Side-chain swaps in a nanobody designed against a RidA family protein

The starting design was a 119-residue nanobody (VHH), modelled against the helices and adjoining loops of a RidA family protein from Rhodobacterales. All structures and effects on binding were computed, not measured.

Target, possibly one domain of the protein: MAQSIHVPGLQHTPPIPNAARVGPLLESGGIVGVDPATRQVPEDLAGQCAQMFANMRAILAAAGAEPSQVVKLTVWMVPGAGKEALDAEWLAMWPDAAQRPARQTFDGALKAPVRIQCAFTAWGGVKPHPTKVAAV

Starting nanobody: EVQLVESGGGVVQPGGSLRLSCAASGSDFKPLLSAWYRQAPGKQRELVALIRSKDLYFSADSVKGRFTISRVNAKDTVYLQMNSLRPEDTALYYCYMVVKINKIYKAYWGQGTLVTVSS

The predicted pose of the binder on its target:
Amino acid sequence: MAQSIHVPGLQHTPPIPNAARVGPLLESGGIVGVDPATRQVPEDLAGQCAQMFANMRAILAAAGAEPSQVVKLTVWMVPGAGKEALDAEWLAMWPDAAQRPARQTFDGALKAPVRIQCAFTAWGGVKPHPTKVAAV
Amino acid sequence: EVQLVESGGGVVQPGGSLRLSCAASGSDFKPLLSAWYRQAPGKQRELVALIRSKDLYFSADSVKGRFTISRVNAKDTVYLQMNSLRPEDTALYYCYMVVKINKIYKAYWGQGTLVTVSS
């Protein structure tokens, strides 16, 4: 049976979890740049990218997972959007070229005001509680 | 609102060095991610380096080993140290910063500072 992962403030309107895990396989639902406190998205694309990656980190943490376990990131952007902000967040999360997940970016018919959305697939077990603080 | 002001650009010979500065000013903001981009004439804007924390930074392969990004939090200033400059480094260099202001993520660009590397 799948374990449902929920992050307070990121709940979807439909009755779906933020992610689900079966064994080592962790699959996220759609992740947008919604602010978990205000439930609003930033006005500009770059702000939405930053919040979307913050939300992805929160979902990974709630699942006991880390960015190093992500195998693929799928991204949808409004047509014609530049990738500068996406690439900055992407490189900040995966700075080592030899350890990046796959990425596929699509033009998407996203419902305004959302300008970017992502989903990830991750592989690996729940990480034990760390004995040292990682720099992030 | 936050303003980003770049400085330190100029003309330099190949093999030379420059240090770019990006000073951020505004009220009640928290810088989260800072980066330098560059755009040469007729080319797409490309990421050069980024920093999120002391232990989380990145430089593009084309400048790795030559360019170093750093941040001084007390001054809200990000630096790009550029060593061993080459003619292909000639570009307009832009500061980019993601901040949290009034609990909302927002990004800002500077106006750019020109670096010319010519013999």
């Amino acid at each position: 049976m799948a374990q449902s992962i929920h992050v307070p403030g990121l709940q979807h309107t439909p009755p779906i979890p933020n992610a689900a895990r079966v064994g080592p396989l962790l699959e996220s639902g759609g992740i947008v740049g919604v602010d978990p406190a205000t439930r609003q998205v930033p006005e500009d694309l770059a702000g939405q990218c930053a919040q979307m990656f913050a939300n992805m980190r929160a979902i990974l943490a709630a699942a006991g997972a880390e960015p190093s376990q992500v195998v693929k990131l799928t991204v949808w952007m409004v047509p014609g959007a530049g990738k500068e902000a996406l690439d900055a967040e992407w490189l900040a999360m995966w700075p080592d070229a030899a350890q990046r997940p796959a990425r596929q970016t699509f033009d998407g018919a996203l419902k305004a005001p959302v300008r970017i959305q992502c989903a990830f697939t991750a592989w690996g077990g729940v990480k034990p509680h760390p004995t040292k603080v990682a720099a992030v | 609102e936050v303003q980003l002001v770049e400085s330190g650009g100029g003309v330099v010979q190949p093999g030379g060095s420059l240090r770019l500065s990006c000073a951020a000013s505004g009220s009640d903001f928290k810088p989260l991610l800072s980066a330098w981009y560059r755009q040469a004439p007729g080319k797409q804007r490309e990421l050069v380096a980024l920093i999120r924390s002391k232990d989380l930074y990145f430089s593009a392969d084309s400048v790795k080993g030559r360019f170093t990004i750093s941040r001084v939090n007390a001054k809200d200033t990000v630096y790009l140290q550029m060593n061993s400059l080459r003619p292909e480094d000639t570009a307009l260099y832009y500061c980019y910063m993601v901040v949290k202001i009034n609990k909302i993520y927002k990004a800002y660009w500077g106006q750019g500072t020109l670096v010319t590397v010519s013999s």

Numbering runs sequentially along each chain, not by an antibody scheme. The nanobody's L33 in CDR1, framework L47, and L50, L56 and F58 in CDR2 covered a nonpolar target patch formed by A88, L91, A92 and P95. In CDR3, I104 rested on target P42, Y105 on G47, A50, Q51 and A54, and A107 on A46. Framework Y37 and W109 met target E84. Every swap below was in the nanobody, and each variant was built on and compared with the best design so far.

1. The first variant combined L to W at position 50 with R to Y at position 52. L50 had touched target A88, L91 and A92, while R52 formed a salt bridge with target E89 near the like-charged R57. Predicted binding was far weaker, and the nanobody could not be placed reliably. Tryptophan may have been too bulky against the helix.

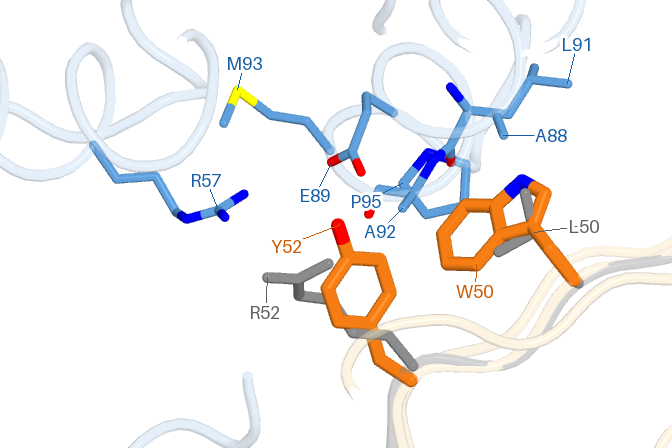
L to W at 50 and R to Y at 52, overlaid on the earlier pose, with old side chains gray, new ones orange and target residues, including R57, A88 and L91, blue. Each close-up shows one of several predicted models, with close polar atoms joined by dashes; only those that persist from model to model count as bonds in the text.

2. Next came Y to K at position 57 and F to S at position 58. Y57 had grazed target P95, and F58 had covered both L91 and P95. The pair came out far behind in the prediction, with no dependable structure. Serine probably left too little side chain to cover that nonpolar surface.

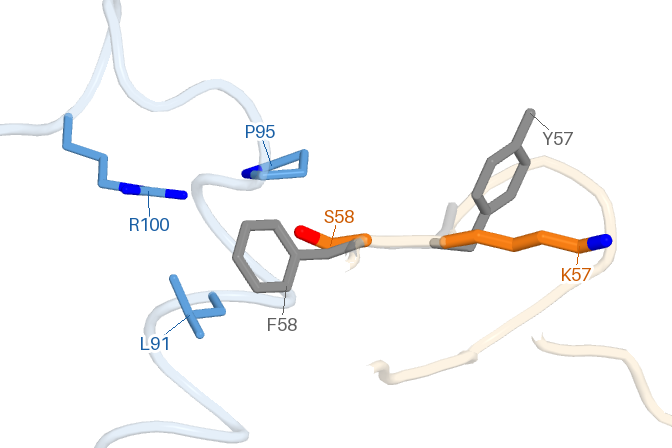
Y to K at 57 and F to S at 58, near target L91, P95 and R100.

3. L to T at position 56 and I to M at position 104 changed residues resting on target A92 and P42, respectively. This variant scored above the start and became the best design so far. Both new residues kept the same partners, so the contacts do not explain the gain.

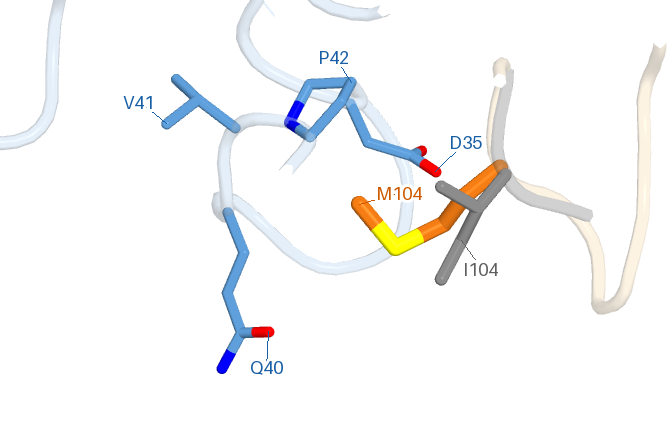
I to M at 104, beside target V41 and P42.

4. R to Q at position 52 was paired with M to T at position 104. The arginine had been near target R57, and the methionine against P42. Together the swaps were expected to hurt badly, and no convincing complex emerged. The shorter threonine may not have reached the proline, although either swap could be responsible.

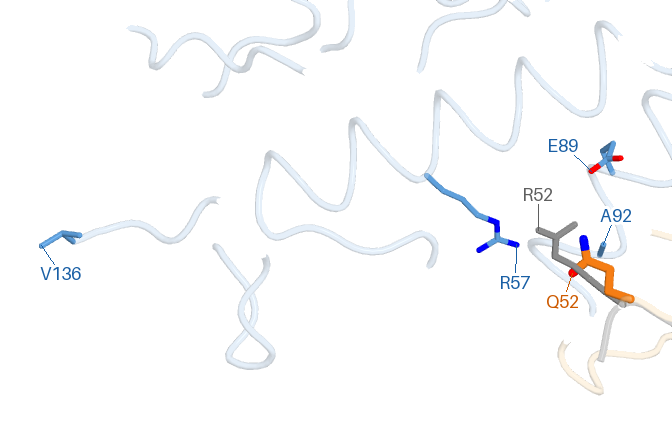
R to Q at 52, with target R57, E89 and A92.

5. This variant carried L to H at position 32 and F to Y at position 58. L32 had no consistent partner, whereas F58 lay on target L91 and P95. Predicted binding was stronger, and both swaps were kept. H32 now leaned on target E89 and hydrogen-bonded to it, while Y58 retained the old ring's contacts. Elsewhere, the nanobody's A107 gained a backbone hydrogen bond to target D44, and Y105 lost target A54. The new polar contacts plausibly helped, but neither swap was tested alone.

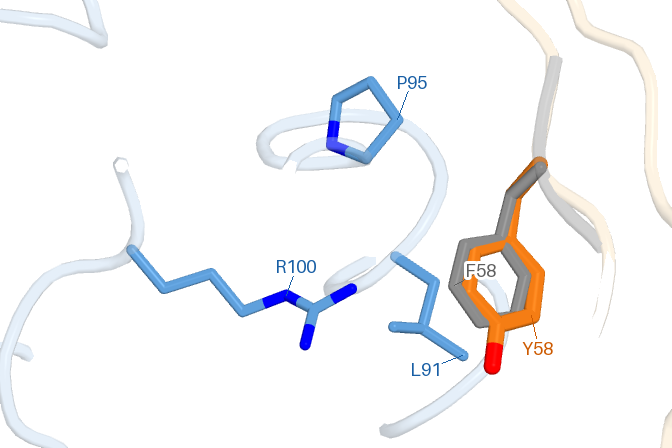
F to Y at 58, beside target L91, P95 and R100.

6. L to I at position 50 and Y to Q at position 58 altered the residues covering target A88, L91, A92 and P95. The variant scored below the best design so far. Those contacts all survived, Q58 added a hydrogen bond to the backbone of P95, and the nanobody's L47 reached target D87. Perhaps a polar amide or a differently branched side chain fitted the patch less well.

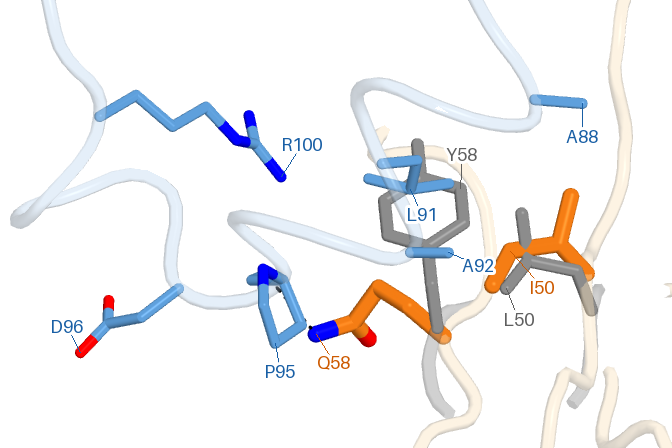
L to I at 50 and Y to Q at 58, along target A88, L91, A92 and P95.

7. R to T at position 52 came with Y to L at position 58. By now R52 lay against target R57 and A92, with Y58 on L91 and P95. Predicted binding was about the same, and neither swap was kept. T52 only brushed A92, L58 held both of the tyrosine's partners, and the nanobody's T56 picked up P95. This suggests that position 58 needed nonpolar bulk more than a ring.

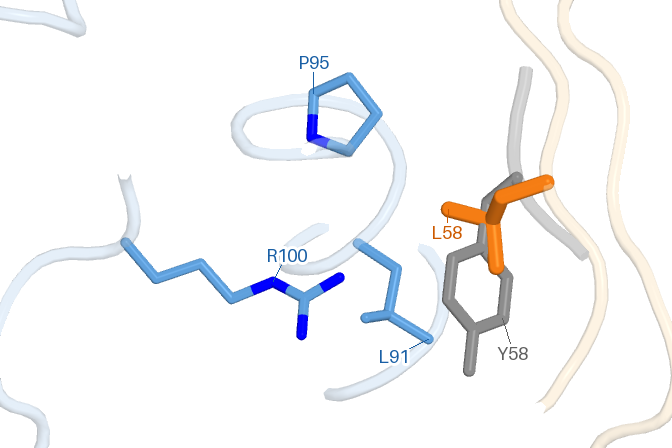
Y to L at 58, with target L91 and P95.

8. The next swaps were Y to D at position 58 and Y to W at position 96. Y58 had covered target L91 and P95, while Y96 skimmed A46 and A85. The variant fell far behind in the prediction. W96 settled against target A85 and A88, but D58 kept only a glancing contact with P95. A short, charged group on a nonpolar patch seems the likelier cause.

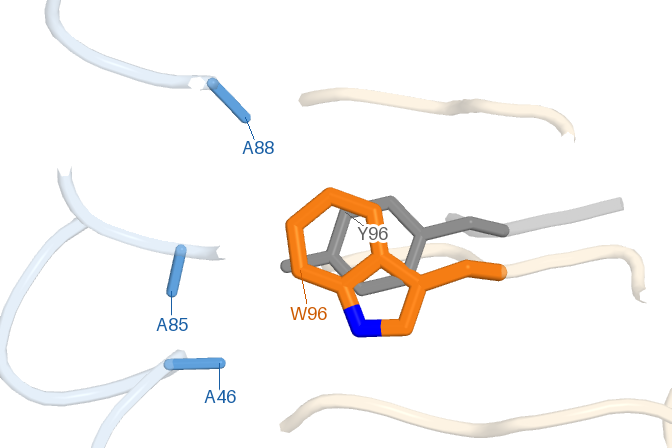
Y to W at 96, near target A46, A85 and A88.

9. R to Y at position 52 returned, now with K to R at position 106. R52 had touched target R57 and A92, and K106 had just reached D44 and G47. The prediction hardly moved, so the best design so far stood. Y52 kept both partners and hydrogen-bonded to R57, R106 stayed peripheral, and the nanobody's Y58 lost target P95. Tolerance of tyrosine here points to the tryptophan as the problem in the first variant.

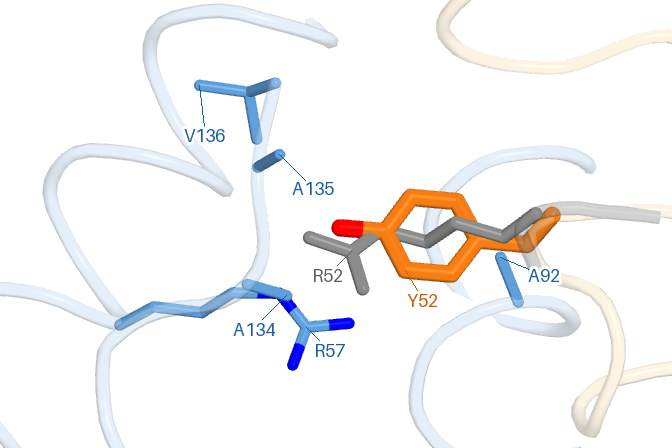
R to Y at 52, beside target R57 and A92.

10. R to E at position 52 was combined with Y to S at position 105. The arginine had sat against target R57 and A92, and the tyrosine across G47, A50 and Q51. Predicted binding was much weaker. E52 made a salt bridge with R57, but S105 scarcely reached the helix. The nanobody's A107 gained target A46, and Y58 lost P95. Losing the ring probably outweighed any benefit from matching the charges.

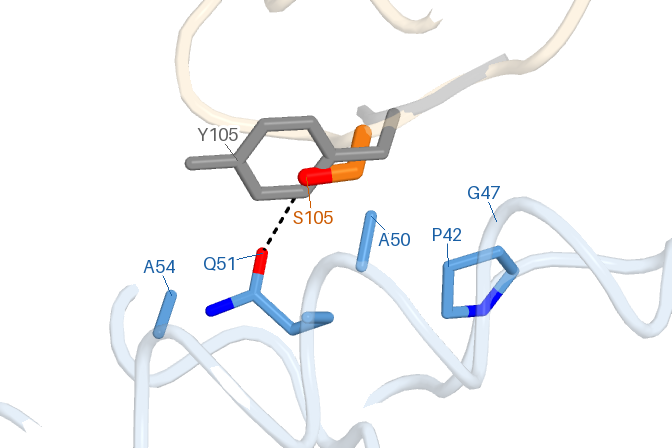
Y to S at 105, over target G47, A50 and Q51.

11. Here the swaps were L to F at position 33 and Y to F at position 105. L33 had contacted target A88 and E89, and Y105 had covered G47, A50 and Q51. The pair scored far below the best design so far. Both phenylalanines kept those partners, but the nanobody's H32 lost its packing against target E89, and R52 lost A92. The larger F33 may have displaced its neighbours, though the missing hydroxyl at 105 could also matter.

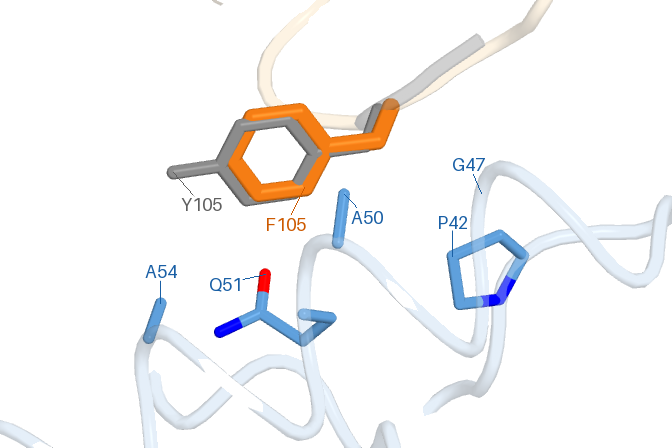
Y to F at 105, with target G47, A50 and Q51.

12. H to V at position 32 and R to K at position 52 replaced the histidine bonded to target E89 and the arginine against R57 and A92. The variant came out about level in the prediction and was not carried forward. V32 made no lasting contact and the nanobody's L33 lost E89, but K52 formed a salt bridge to that glutamate. One polar link may have compensated for the other.

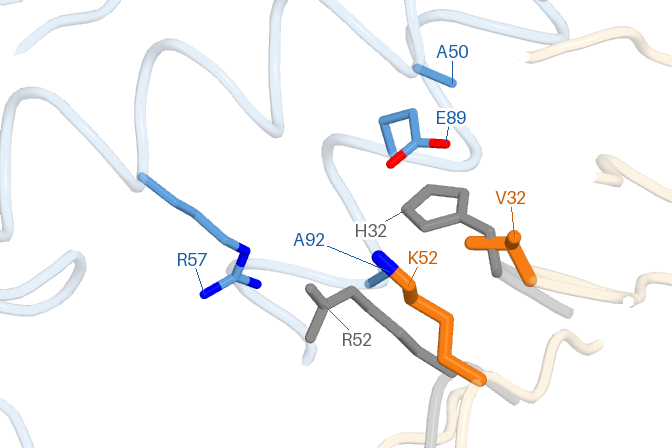
H to V at 32 and R to K at 52, near target R57, E89 and A92.

13. M to F at position 104 went with Y to R at position 105. M104 had nestled against target V41 and P42, with Y105 on G47, A50 and Q51. These swaps were expected to hurt greatly. F104 shifted to target T38, and R105 hydrogen-bonded to Q51 but left G47. The new contacts apparently could not replace the original close fit.

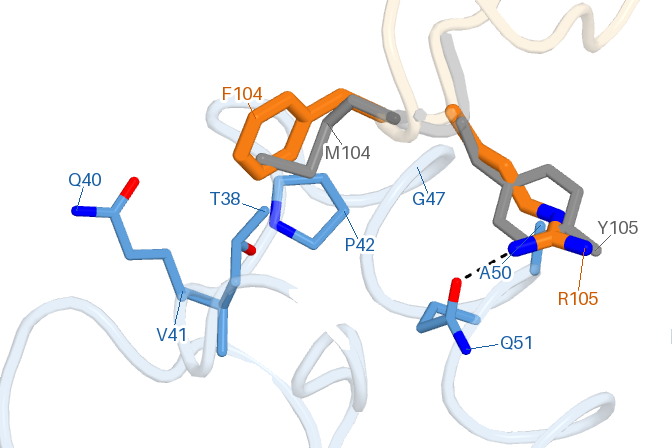
M to F at 104 and Y to R at 105, with target T38, P42 and Q51.

14. L to F at position 33 reappeared alongside L to M at position 50. Between them, the leucines had covered target A88, E89, L91 and A92. Predicted binding dropped sharply, and the nanobody's placement was uncertain. A second large loss with F33 is consistent with crowding there, without proving it.

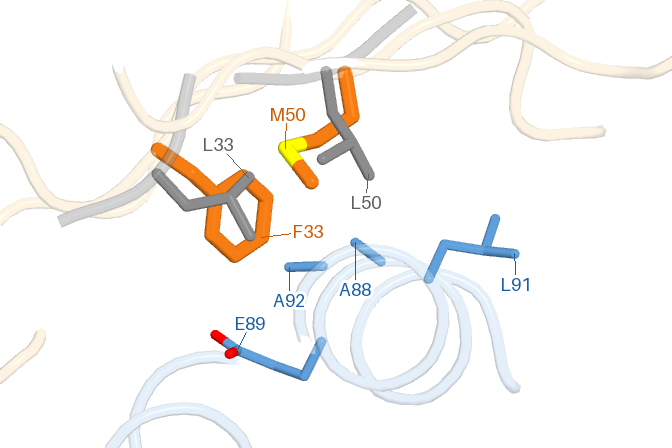
L to F at 33 and L to M at 50, along target A88, E89, L91 and A92.

15. Y to I at position 105 was joined by A to R at position 107. Y105 had lain over target G47, A50 and Q51, and A107 had made the backbone hydrogen bond to D44. The variant came out far behind in the prediction, without a trustworthy arrangement. Isoleucine lacks a flat face, and arginine may have been too large where the chains approached closely.

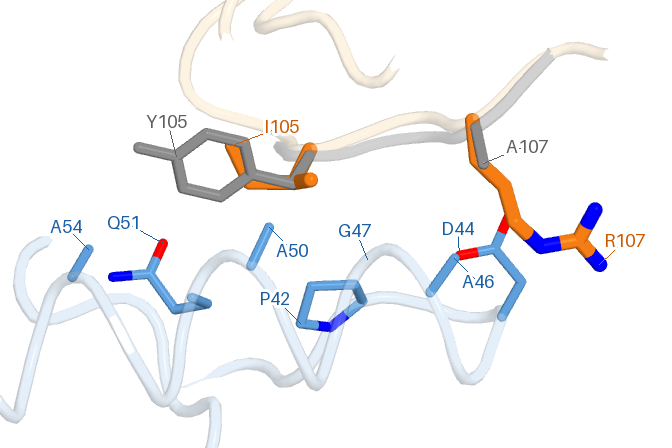
Y to I at 105 and A to R at 107, overlaid on the earlier pose near target D44, G47 and Q51.

16. Y to G at position 96 and M to Y at position 104 followed. Y96 had lightly touched target A46 and A85, and M104 had rested on V41 and P42. Modelled binding was far weaker, with no reliable complex to inspect. Glycine may have loosened the base of CDR3, or a rigid ring may have fitted poorly at 104.

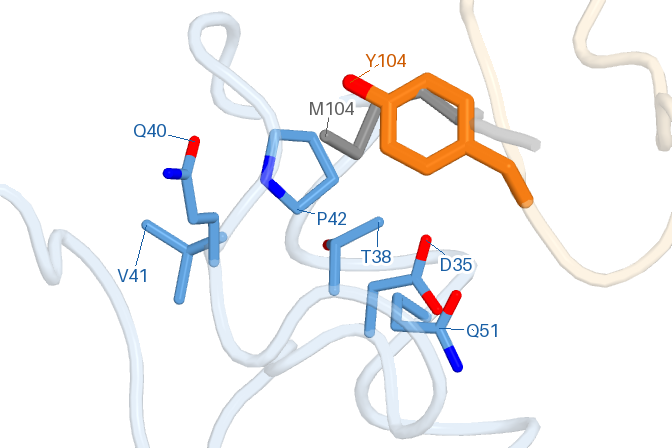
M to Y at 104, near target T38, V41 and P42.

17. Two lysines were replaced, K to D at position 54 and K to H at position 103. K54 had no regular partner, and K103 only grazed target D35. The variant came out ahead in the prediction and became the best design so far. H103 lay against target T38, while D54 still lacked a stable contact. Either the added packing or the reduced positive charge could have helped at this rather acidic site.

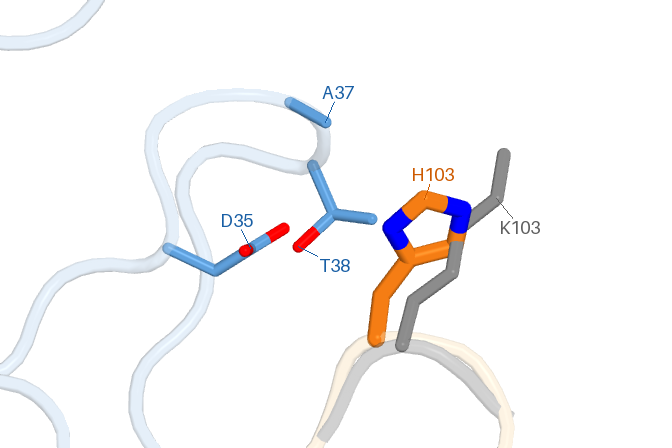
K to H at 103, beside target D35, A37 and T38.

18. V to M at position 98 accompanied Y to D at position 105. V98 had brushed target A46 and A50, and Y105 had covered G47, A50 and Q51. Predicted binding was much weaker, and no clear binding mode was found. Aspartate probably could not replace the ring's broad surface, although the longer methionine may have contributed.

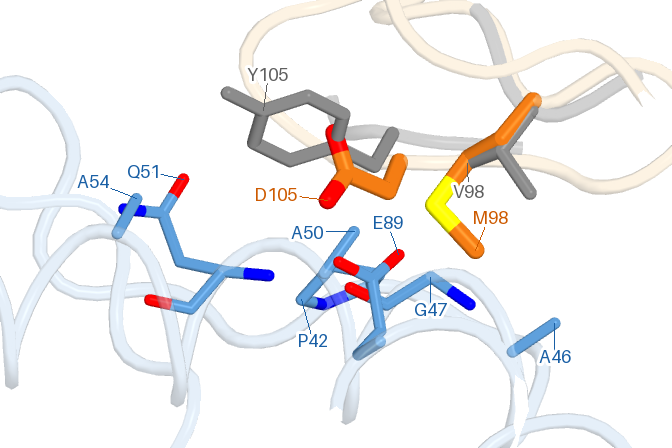
V to M at 98 and Y to D at 105, overlaid on the earlier pose near target A46, G47, A50 and Q51.

The overall best was variant 17, which came out far ahead of the start in the prediction and had a confidently modelled interface. It carried H32, D54, T56, Y58, H103 and M104. Its unchanged R45 and K100 also formed salt bridges with target E84 and D35, respectively.

Final nanobody: EVQLVESGGGVVQPGGSLRLSCAASGSDFKPHLSAWYRQAPGKQRELVALIRSDDTYYSADSVKGRFTISRVNAKDTVYLQMNSLRPEDTALYYCYMVVKINHMYKAYWGQGTLVTVSS

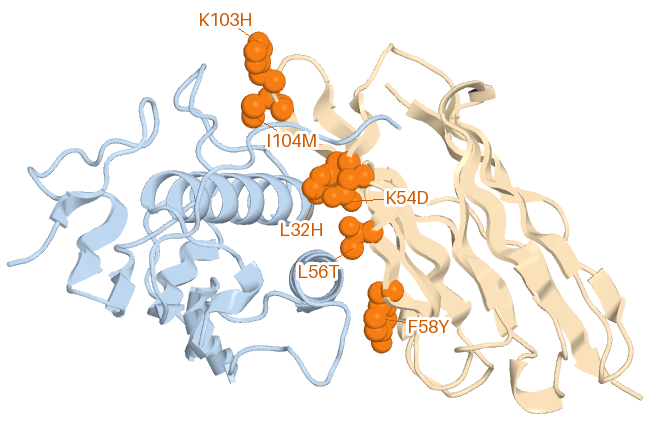
The whole final complex, with the target pale blue, the nanobody pale orange and side chains that differ from the start as orange spheres.

For this target, the predictions favor close packing on two patches, with polar contacts around them. Over target A88, L91, A92 and P95, they favor leucines at binder positions 33 and 50 and a sizeable, mostly nonpolar residue such as tyrosine or leucine at 58. On the other patch, they favor tyrosine at 105 over target G47, A50 and Q51, a flexible methionine at 104 against V41 and P42, and a small residue at 107 near D44. At the edges, the better designs offered target E89 a polar partner such as H32, and the best set H103 against target T38. Binder position 52 tolerated threonine, tyrosine and lysine.

The predictions argue against large rings at 33, 50 or 104, serine, aspartate or glutamine at 58, and replacing Y105. Because swaps always came in pairs, these preferences are inferences, but a new hydrogen bond or salt bridge repeatedly failed to make up for changing the residues that covered the two patches.